A binder for this site on a putative bacterial endonuclease must solve a mixed chemical problem. Histidines and basic side chains crowd a helical surface, while neighbouring loops interleave acidic and hydrophobic groups. Covering the nonpolar patches means finding partners for the charges between them.

The target sequence is: MNFRCKIGEIDIIGKDKDTLVFYEVKYRSSDYMGSPKEAINTHKIHKICRVSDFYRLINKIDENTKIRFDVISIKGEEIEWIKNAFEYI

The starting antibody Fv is: VH: QVQLQESGPGLVKPSETLSLTCTVSGGSVSNFRKSWIRQPPGKGLEWIGYIGYTGFINYNPSLKSRVTISVDTAKNQFSLNLNSVTAADTAVYYCARGVRRRVSPIQRGIAIDVWGQGTPVTVSS VL: DIVMTQSPLSLPVTPGEPASMSCRSSQSVVNDFGDTYLDWYLQKPGQSPQLLIYLASNRFSGVSDRFSGSGSGTNFTLKISRVEAEDVGVYYCMQAFDLQKTFGPGTKVDIK

Modelled complex:
Amino acid sequence: MNFRCKIGEIDIIGKDKDTLVFYEVKYRSSDYMGSPKEAINTHKIHKICRVSDFYRLINKIDENTKIRFDVISIKGEEIEWIKNAFEYI
Amino acid sequence: QVQLQESGPGLVKPSETLSLTCTVSGGSVSNFRKSWIRQPPGKGLEWIGYIGYTGFINYNPSLKSRVTISVDTAKNQFSLNLNSVTAADTAVYYCARGVRRRVSPIQRGIAIDVWGQGTPVTVSS
Amino acid sequence: DIVMTQSPLSLPVTPGEPASMSCRSSQSVVNDFGDTYLDWYLQKPGQSPQLLIYLASNRFSGVSDRFSGSGSGTNFTLKISRVEAEDVGVYYCMQAFDLQKTFGPGTKVDIK
Repeated sequence: MNFRCKIGEIDIIGKDKDTLVFYEVKYRSSDYMGSPKEAINTHKIHKICRVSDFYRLINKIDENTKIRFDVISIKGEEIEWIKNAFEYI
Repeated sequence: QVQLQESGPGLVKPSETLSLTCTVSGGSVSNFRKSWIRQPPGKGLEWIGYIGYTGFINYNPSLKSRVTISVDTAKNQFSLNLNSVTAADTAVYYCARGVRRRVSPIQRGIAIDVWGQGTPVTVSS
Repeated sequence: DIVMTQSPLSLPVTPGEPASMSCRSSQSVVNDFGDTYLDWYLQKPGQSPQLLIYLASNRFSGVSDRFSGSGSGTNFTLKISRVEAEDVGVYYCMQAFDLQKTFGPGTKVDIK
């Protein structure tokens, strides 16, 4: 499910075993020639991290819960799931 | 209380591989960011790299081609390998723990709150 | 890379008096929420570094309230309100804004 708050939005939140996963979905045109692993802007990383902090606060997630940030890259009909695409900062 | 202790040979020959191990006690190696930092004689601190607690790996670009950081959860240890060393790699090497910090009521960012004692490594013929 | 600089590189101090040192970054270390990703460490003679201040102004647990950090953007200050002999050592700033972490060159604090 999408999560939205005053300071930003996270596209998808899910769970992979004991890890809470925050997903960023990136859509690319079918003629995009760059790497699917193209780095996310540092300011966007900060925003996603801060929204994840707020999500964990509101939902009373245990502070020791592992968190991970994934990217789902969509180019035409191709989908690449990049696990652990950037680290919490 | 988490404690970190570096171990490894203090002398390494040029062109060989420097291998260091950080032994973790009082907590699990899986629950924090595992960092390596070094300090050449009489100089400042240089960040080498880290493995995050979810496995994300990040290295100093100037060392990236020569460095590997790894984790052994069974032994509660993490390690540094630095290939093809030269005299410029002579330094005290520190392992360190980074954890999320609370700025009440929200956790924000990661800071390094525990350092090992440091282990001196000399690269010499 | 975000380059960190510190001034002065050497800071002679007198016990009982205030002291101040600066850190500068080559680009902003502030995110869109106003969080300032600047940490301060002290390395006492013969010891490993220890955390003093995180996120520019937050004292780490057990750190004396004689220490205070301030600044935003690219300019940062660490102050000691009343210097004690145990404050001798090298003070490093570090930016934590980027994935690639960088330290400043250090300010060496010594008793006059």

All structures and effects on binding here are a model's predictions, plausible but never measured. Binder residues are marked HC (heavy chain) or LC (light chain), and unmarked residues belong to the target. Numbering runs sequentially along each chain. Each candidate is compared with the parent, the best design so far, and its substitutions are discarded unless it becomes the new parent.

## Candidate 1

HC F56L + LC D32T weakens predicted binding. In CDR-H2, HC Phe56 lies against the loop from Asn84 to Glu87, and leucine no longer reaches Glu87. In CDR-L1, threonine gives up the hydrogen bond from LC Asp32 to His43, for which a carboxylate is a natural partner. Either change could be responsible.

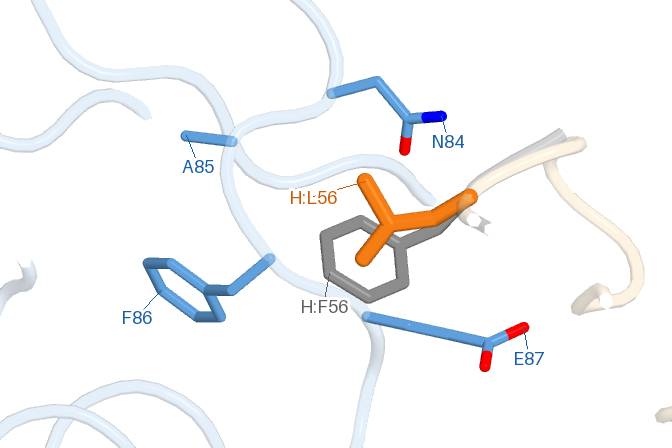
HC F56L beside Asn84, Ala85, Phe86 and Glu87, with the old side chain gray, the new one orange and target residues blue. Here and below, any dashes link polar atoms that lie close in one sampled model; a bond that most other predictions lack is treated as absent in the text.

## Candidate 2

With HC F56I + HC Q107L, predicted binding is essentially unchanged. Isoleucine retains the loop contacts except Ala85. In CDR-H3, HC Leu107 cannot reproduce glutamine's hydrogen bond to Arg56, but it rests against Glu63 and keeps the backbone bond to Tyr88. Neither original side chain appears indispensable.

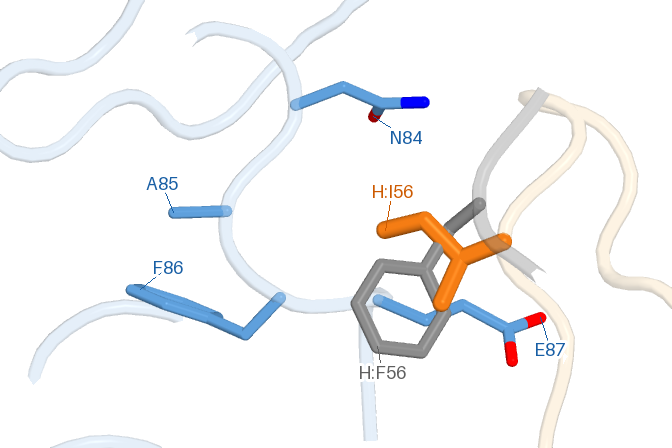
HC F56I with target residues Asn84 to Glu87.

## Candidate 3

HC Q107E + LC Y37D makes predicted binding much weaker. The parent's HC Gln107 bonds to Arg56, while LC Tyr37 touches His46 and Ile89 and bonds to Arg50. Acids might seem suited to those arginines, but partly burying a carboxylate is costly. The model finds no reliable arrangement for the complex, so the cause remains open.

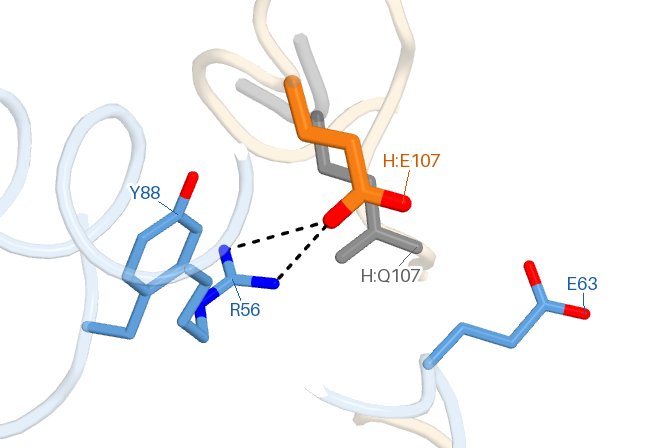
HC Q107E with Arg56, Glu63 and Tyr88.

## Candidate 4

Predicted binding is stronger with HC F56Y + HC G109V. Tyrosine preserves all of phenylalanine's loop contacts, while valine loses the backbone bond that HC Gly109 makes to Tyr88. Nearby, HC Arg108 takes over the Glu63 salt bridge from HC Arg102 and settles against Tyr88. This rearrangement of CDR-H3 may matter, though neither substitution is tested alone. Both pass into the new parent.

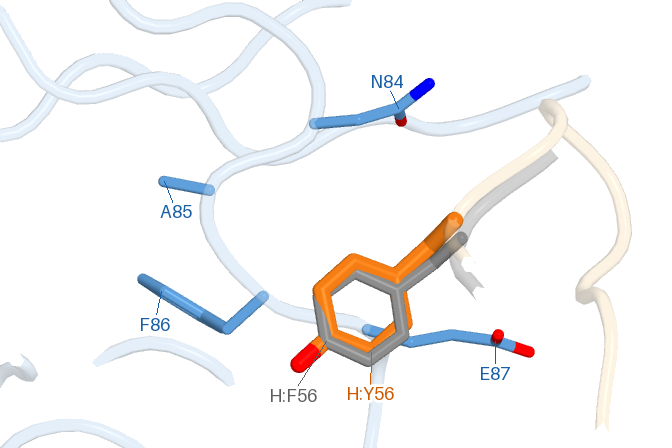
HC F56Y with target residues Asn84 to Glu87.

## Candidate 5

LC V30E + LC Y37F leaves predicted binding about level. LC position 30 only grazes His43 as either residue. Without its hydroxyl, the ring at LC position 37 stays on His46 but loses Ile89 and the bond to Arg50. That bond seems expendable, perhaps because water can satisfy the arginine instead.

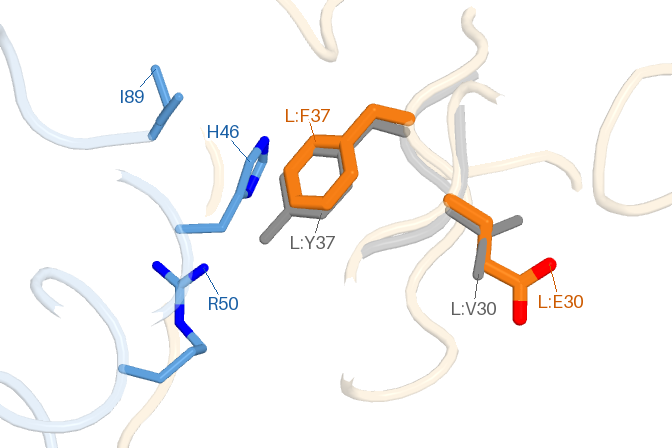
LC V30E + LC Y37F with His46, Arg50 and Ile89.

## Candidate 6

For LC N31Q + LC D32S, the prediction is weaker binding. Glutamine, longer than LC Asn31, touches His46 and Arg50 but loses the hydrogen bond to His46. Serine abandons the hold of LC Asp32 on His43. Both replacements are polar, suggesting that these histidines call for particular reach and geometry as well as polarity.

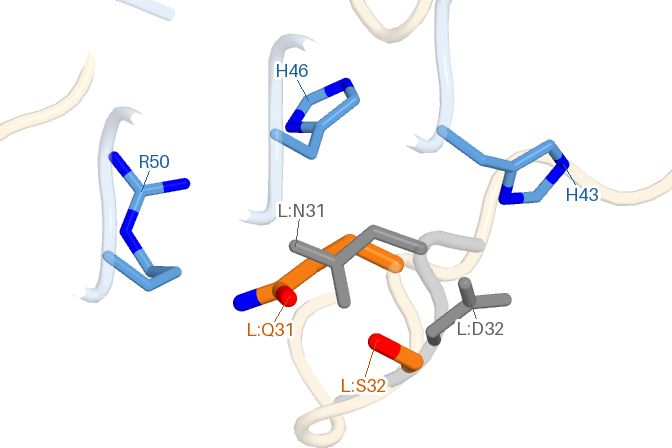
LC N31Q + LC D32S with His43, His46 and Arg50.

## Candidate 7

HC G52F + LC F97N has little effect on predicted binding. The added CDR-H2 ring covers Glu87 and Tyr88, where glycine scarcely meets Glu87. In CDR-L3, asparagine exchanges phenylalanine's packing against Thr42, His43 and His46 for a hydrogen bond to His46, while the backbone bond to that histidine persists. Gains and losses may cancel.

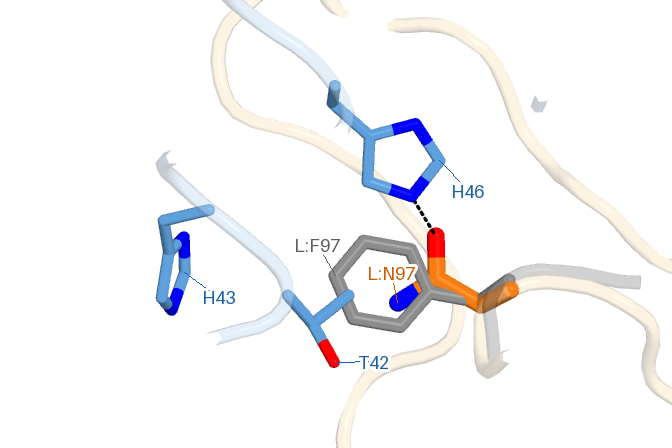
LC F97N with Thr42, His43 and His46.

## Candidate 8

Predicted binding holds steady with HC R100I + LC F97G. Isoleucine loses the contact of HC Arg100 with Tyr88, but also removes a positive charge near Arg56. LC Gly97 surrenders all the ring's packing and still bonds to His46 through its backbone. The main chain may therefore be the more useful part of LC position 97.

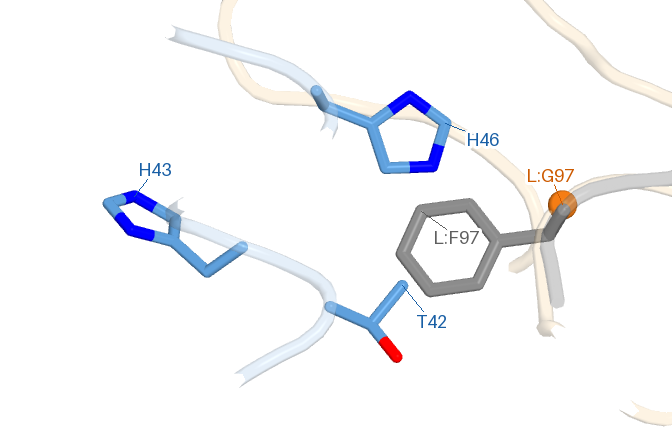
LC F97G with Thr42, His43 and His46.

## Candidate 9

HC R33K + LC F33S is predicted to bind about as well as the parent. In CDR-H1, lysine keeps the salt bridge to Glu87 but lacks arginine's bond to the Tyr88 backbone. LC Ser33 just brushes Arg50, whereas phenylalanine covers Ile7, Lys47 and Arg50. The hydrogen bonds from LC Asn31 and LC Asp32 also vanish. These losses do not explain the level result.

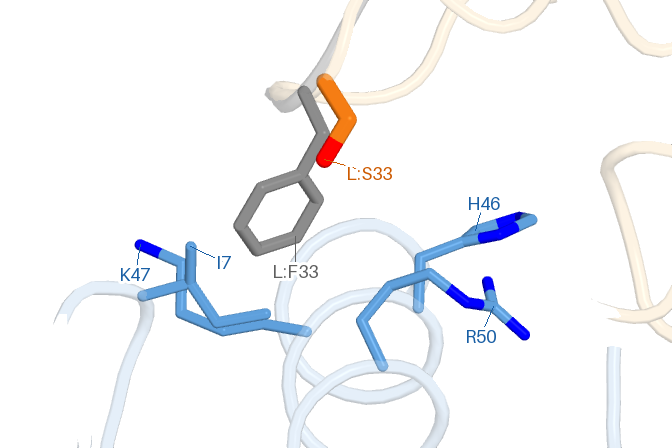
LC F33S with Ile7, His46, Lys47 and Arg50.

## Candidate 10

HC R100V + HC R108F gives weaker predicted binding. HC Val100 loses touch with the target. HC Phe108 lies against Asp53, Arg56 and Glu63 and forms backbone bonds to Asp53 and Tyr88, but cannot make arginine's salt bridge to Glu63, which reverts to HC Arg102. Since isoleucine at HC position 100 is tolerated in candidate 8, suspicion leans toward placing a nonpolar ring among charges.

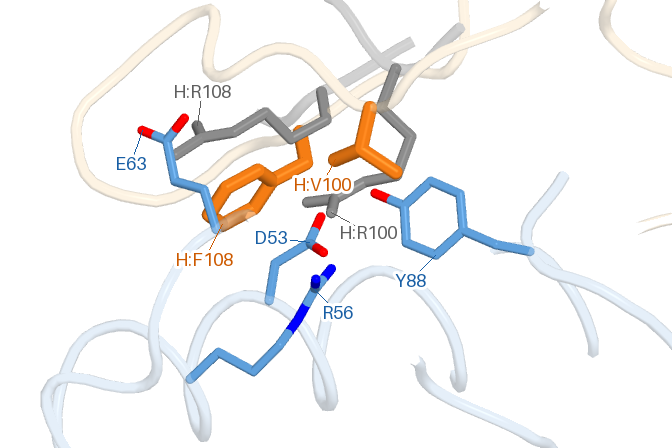
HC R100V + HC R108F with Asp53, Arg56, Glu63 and Tyr88.

## Candidate 11

Much weaker binding is predicted for HC R108Y + LC N31W. Tyrosine remains against Tyr88 but offers Glu63 a neutral hydrogen bond in place of a salt bridge. Tryptophan drops asparagine's bond to His46 and spreads over His43, His46 and Lys47. Its bulk may displace its neighbours, since LC Asp32 loses its bond to His43 and LC Phe33 leaves Lys47 and Arg50.

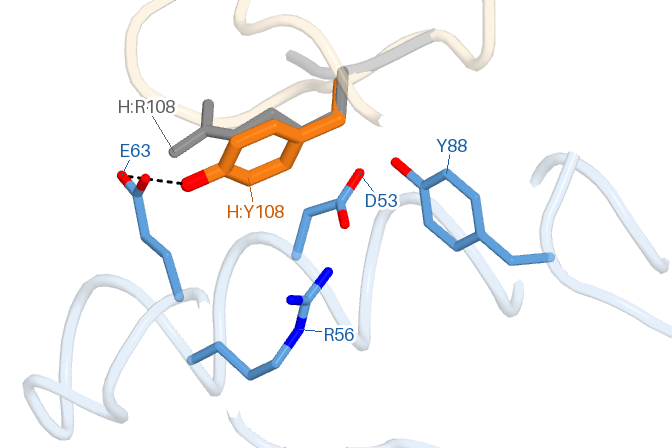
HC R108Y with Asp53, Arg56, Glu63 and Tyr88.

## Candidate 12

HC R33Y + HC I106V makes no appreciable difference to predicted binding. Tyrosine replaces the Glu87 salt bridge with a hydrogen bond and packing, and still bonds to the Tyr88 backbone, so a neutral donor apparently suffices. The smaller HC Val106 stays on Leu57 and trades Phe54 for Asp53, preserving a hydrophobic contact with the helix.

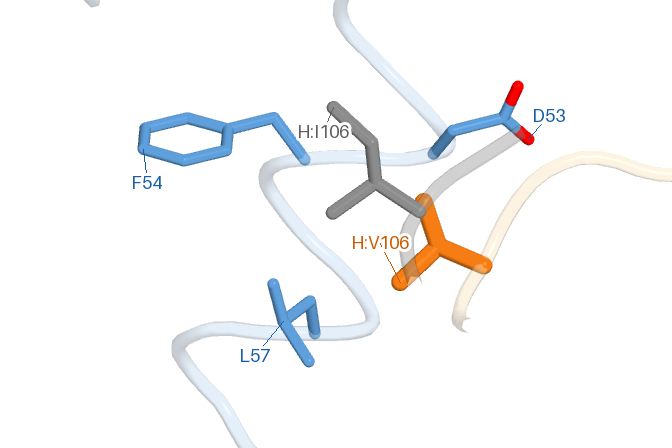
HC I106V with Asp53, Phe54 and Leu57.

## Candidate 13

Predicted binding weakens with HC Y56M + LC D35F. Methionine touches the same loop residues as tyrosine. LC Asp35 is only on the fringe of Arg50, and phenylalanine makes no lasting contact. These small local changes explain little, although losing a negative charge near a basic surface could contribute.

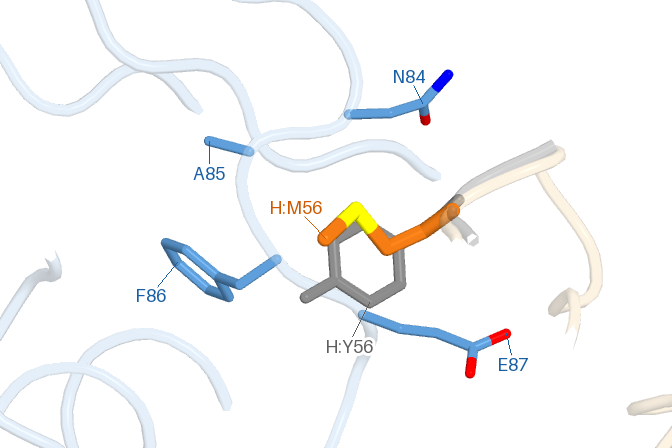
HC Y56M with target residues Asn84 to Glu87.

## Candidate 14

HC Y56A + LC Y37F strengthens predicted binding. Alanine loses Ala85 but still touches Asn84, Phe86 and Glu87. LC Phe37 again keeps only His46. Elsewhere, HC Arg33 and HC Tyr50 gain packing against Glu87, and HC Tyr53 reaches Ile67. A small side chain may let CDR-H2 settle closer. The level result for LC Y37F in candidate 5 points toward the alanine without isolating it. This candidate becomes the parent.

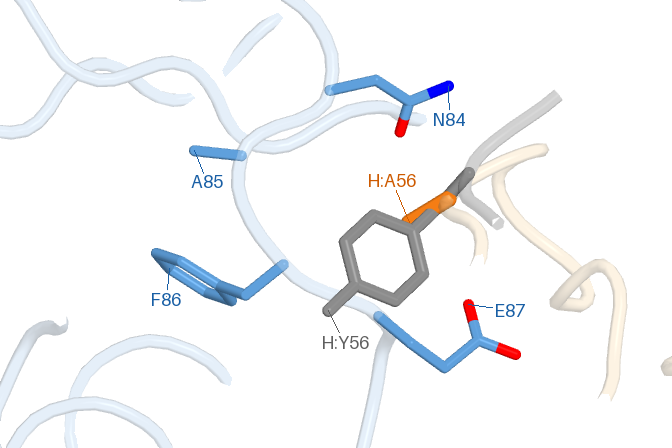
HC Y56A with target residues Asn84 to Glu87.

## Candidate 15

With HC R100Y + LC D98G, predicted binding is weaker. In this parent, HC Arg100 forms a salt bridge to Glu63 despite lying near Arg56, and tyrosine retains only its packing against Tyr88. LC position 98 is marginal to Thr42 before and after. CDR-H2 also loses contact with Ile67 and Phe69, so the cost may extend beyond the missing charge pair.

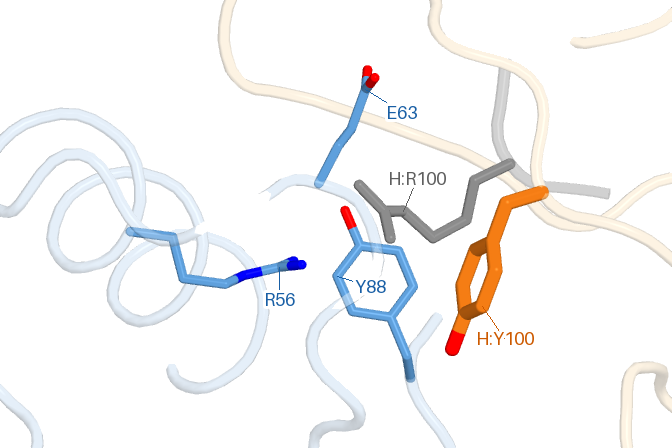
HC R100Y with Arg56, Glu63 and Tyr88.

## Candidate 16

HC R108L + LC F33D is expected to bind more weakly. Leucine keeps the backbone bond to Tyr88 and engages Asp53, but Glu63 loses its salt bridges to both HC position 108 and HC Arg100. LC Asp33 gives up phenylalanine's contact with Ile7 and pairs with Lys47 and Arg50. Those new salt bridges seem insufficient compensation.

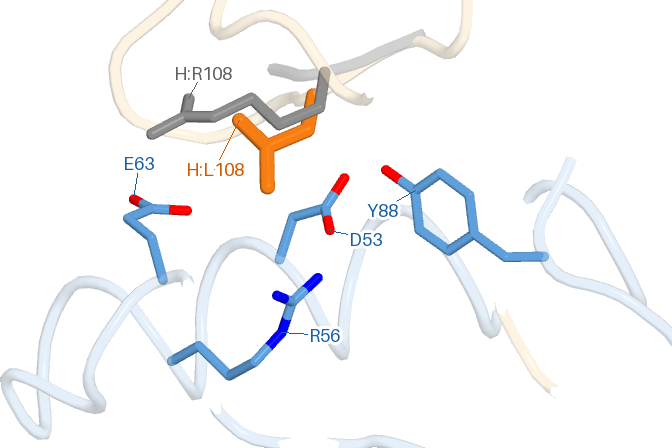
HC R108L with Asp53, Arg56, Glu63 and Tyr88.

## Candidate 17

The prediction for HC G55Q + LC F97N is far weaker binding. No dependable complex emerges, so new contacts cannot be assigned. In the parent, HC Gly55 skims Asn84 and LC Phe97 covers Thr42, His43 and His46. Because LC F97N is tolerated in candidate 7, in a different setting, the glutamine is the likelier cause. Glycine may permit a CDR-H2 backbone shape that other residues resist.

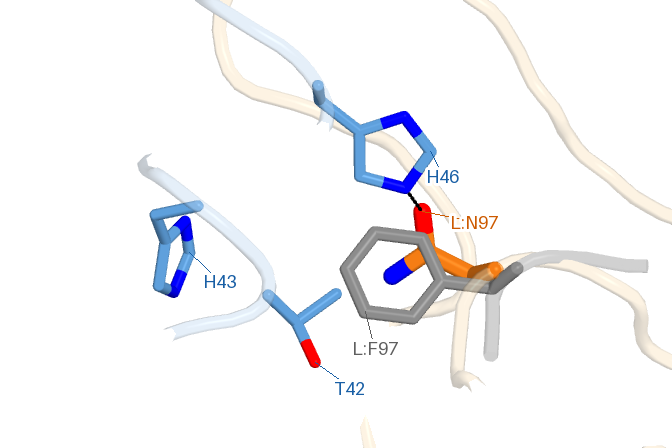
LC F97N with Thr42, His43 and His46.

## The resulting design

Candidate 14 is the best overall, differing from the start by HC F56A + HC G109V + LC Y37F. Its predicted binding is much stronger than that of the starting Fv, with moderate confidence in the modelled interface.

Its sequence is: VH: QVQLQESGPGLVKPSETLSLTCTVSGGSVSNFRKSWIRQPPGKGLEWIGYIGYTGAINYNPSLKSRVTISVDTAKNQFSLNLNSVTAADTAVYYCARGVRRRVSPIQRVIAIDVWGQGTPVTVSS VL: DIVMTQSPLSLPVTPGEPASMSCRSSQSVVNDFGDTFLDWYLQKPGQSPQLLIYLASNRFSGVSDRFSGSGSGTNFTLKISRVEAEDVGVYYCMQAFDLQKTFGPGTKVDIK

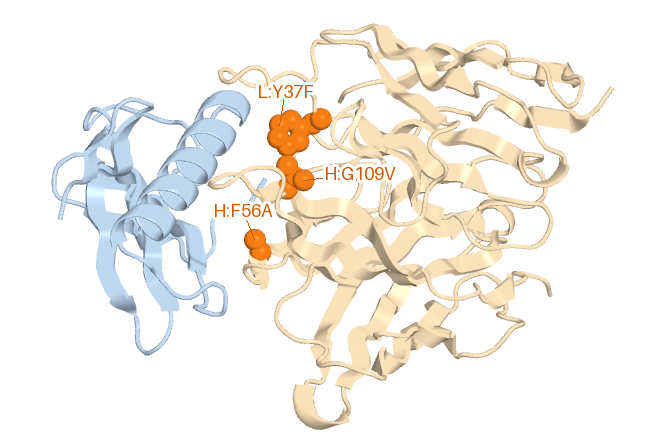
The final complex, with the target pale blue, the binder pale orange and side chains that differ from the start as orange spheres.

## What the target asks of a binder

Because every candidate changes two residues, preferences at single positions are inferences. Around Glu87 and Tyr88, the predictions favor a hydrogen-bond donor at HC position 33, where arginine, lysine and tyrosine all serve. HC Tyr50, HC Tyr53 and HC Thr54 complete a surface that extends to Ile67, Phe69 and Asn84. HC Gly55 is best retained. Alanine suffices at HC position 56, although results there follow no simple size rule.

Near Glu63, the predictions favor positive charge. Every candidate replacing HC Arg108 has weaker predicted binding, and HC Arg100 supplies a second salt bridge in the final design. An aliphatic side chain at HC position 106 suits Leu57, while HC Val109 is carried along without a steady contact of its own.

At His43 and His46, the predictions favor keeping the compact LC Asn31 and LC Asp32, even though their hydrogen bonds come and go. LC position 37 can present a ring without a hydroxyl, and LC position 97 tolerates varied side chains while its backbone bonds to His46.

The changes to avoid are added bulk at LC position 31 or HC position 55, uncharged residues at HC position 108, and acids introduced simply because a target arginine or lysine is close.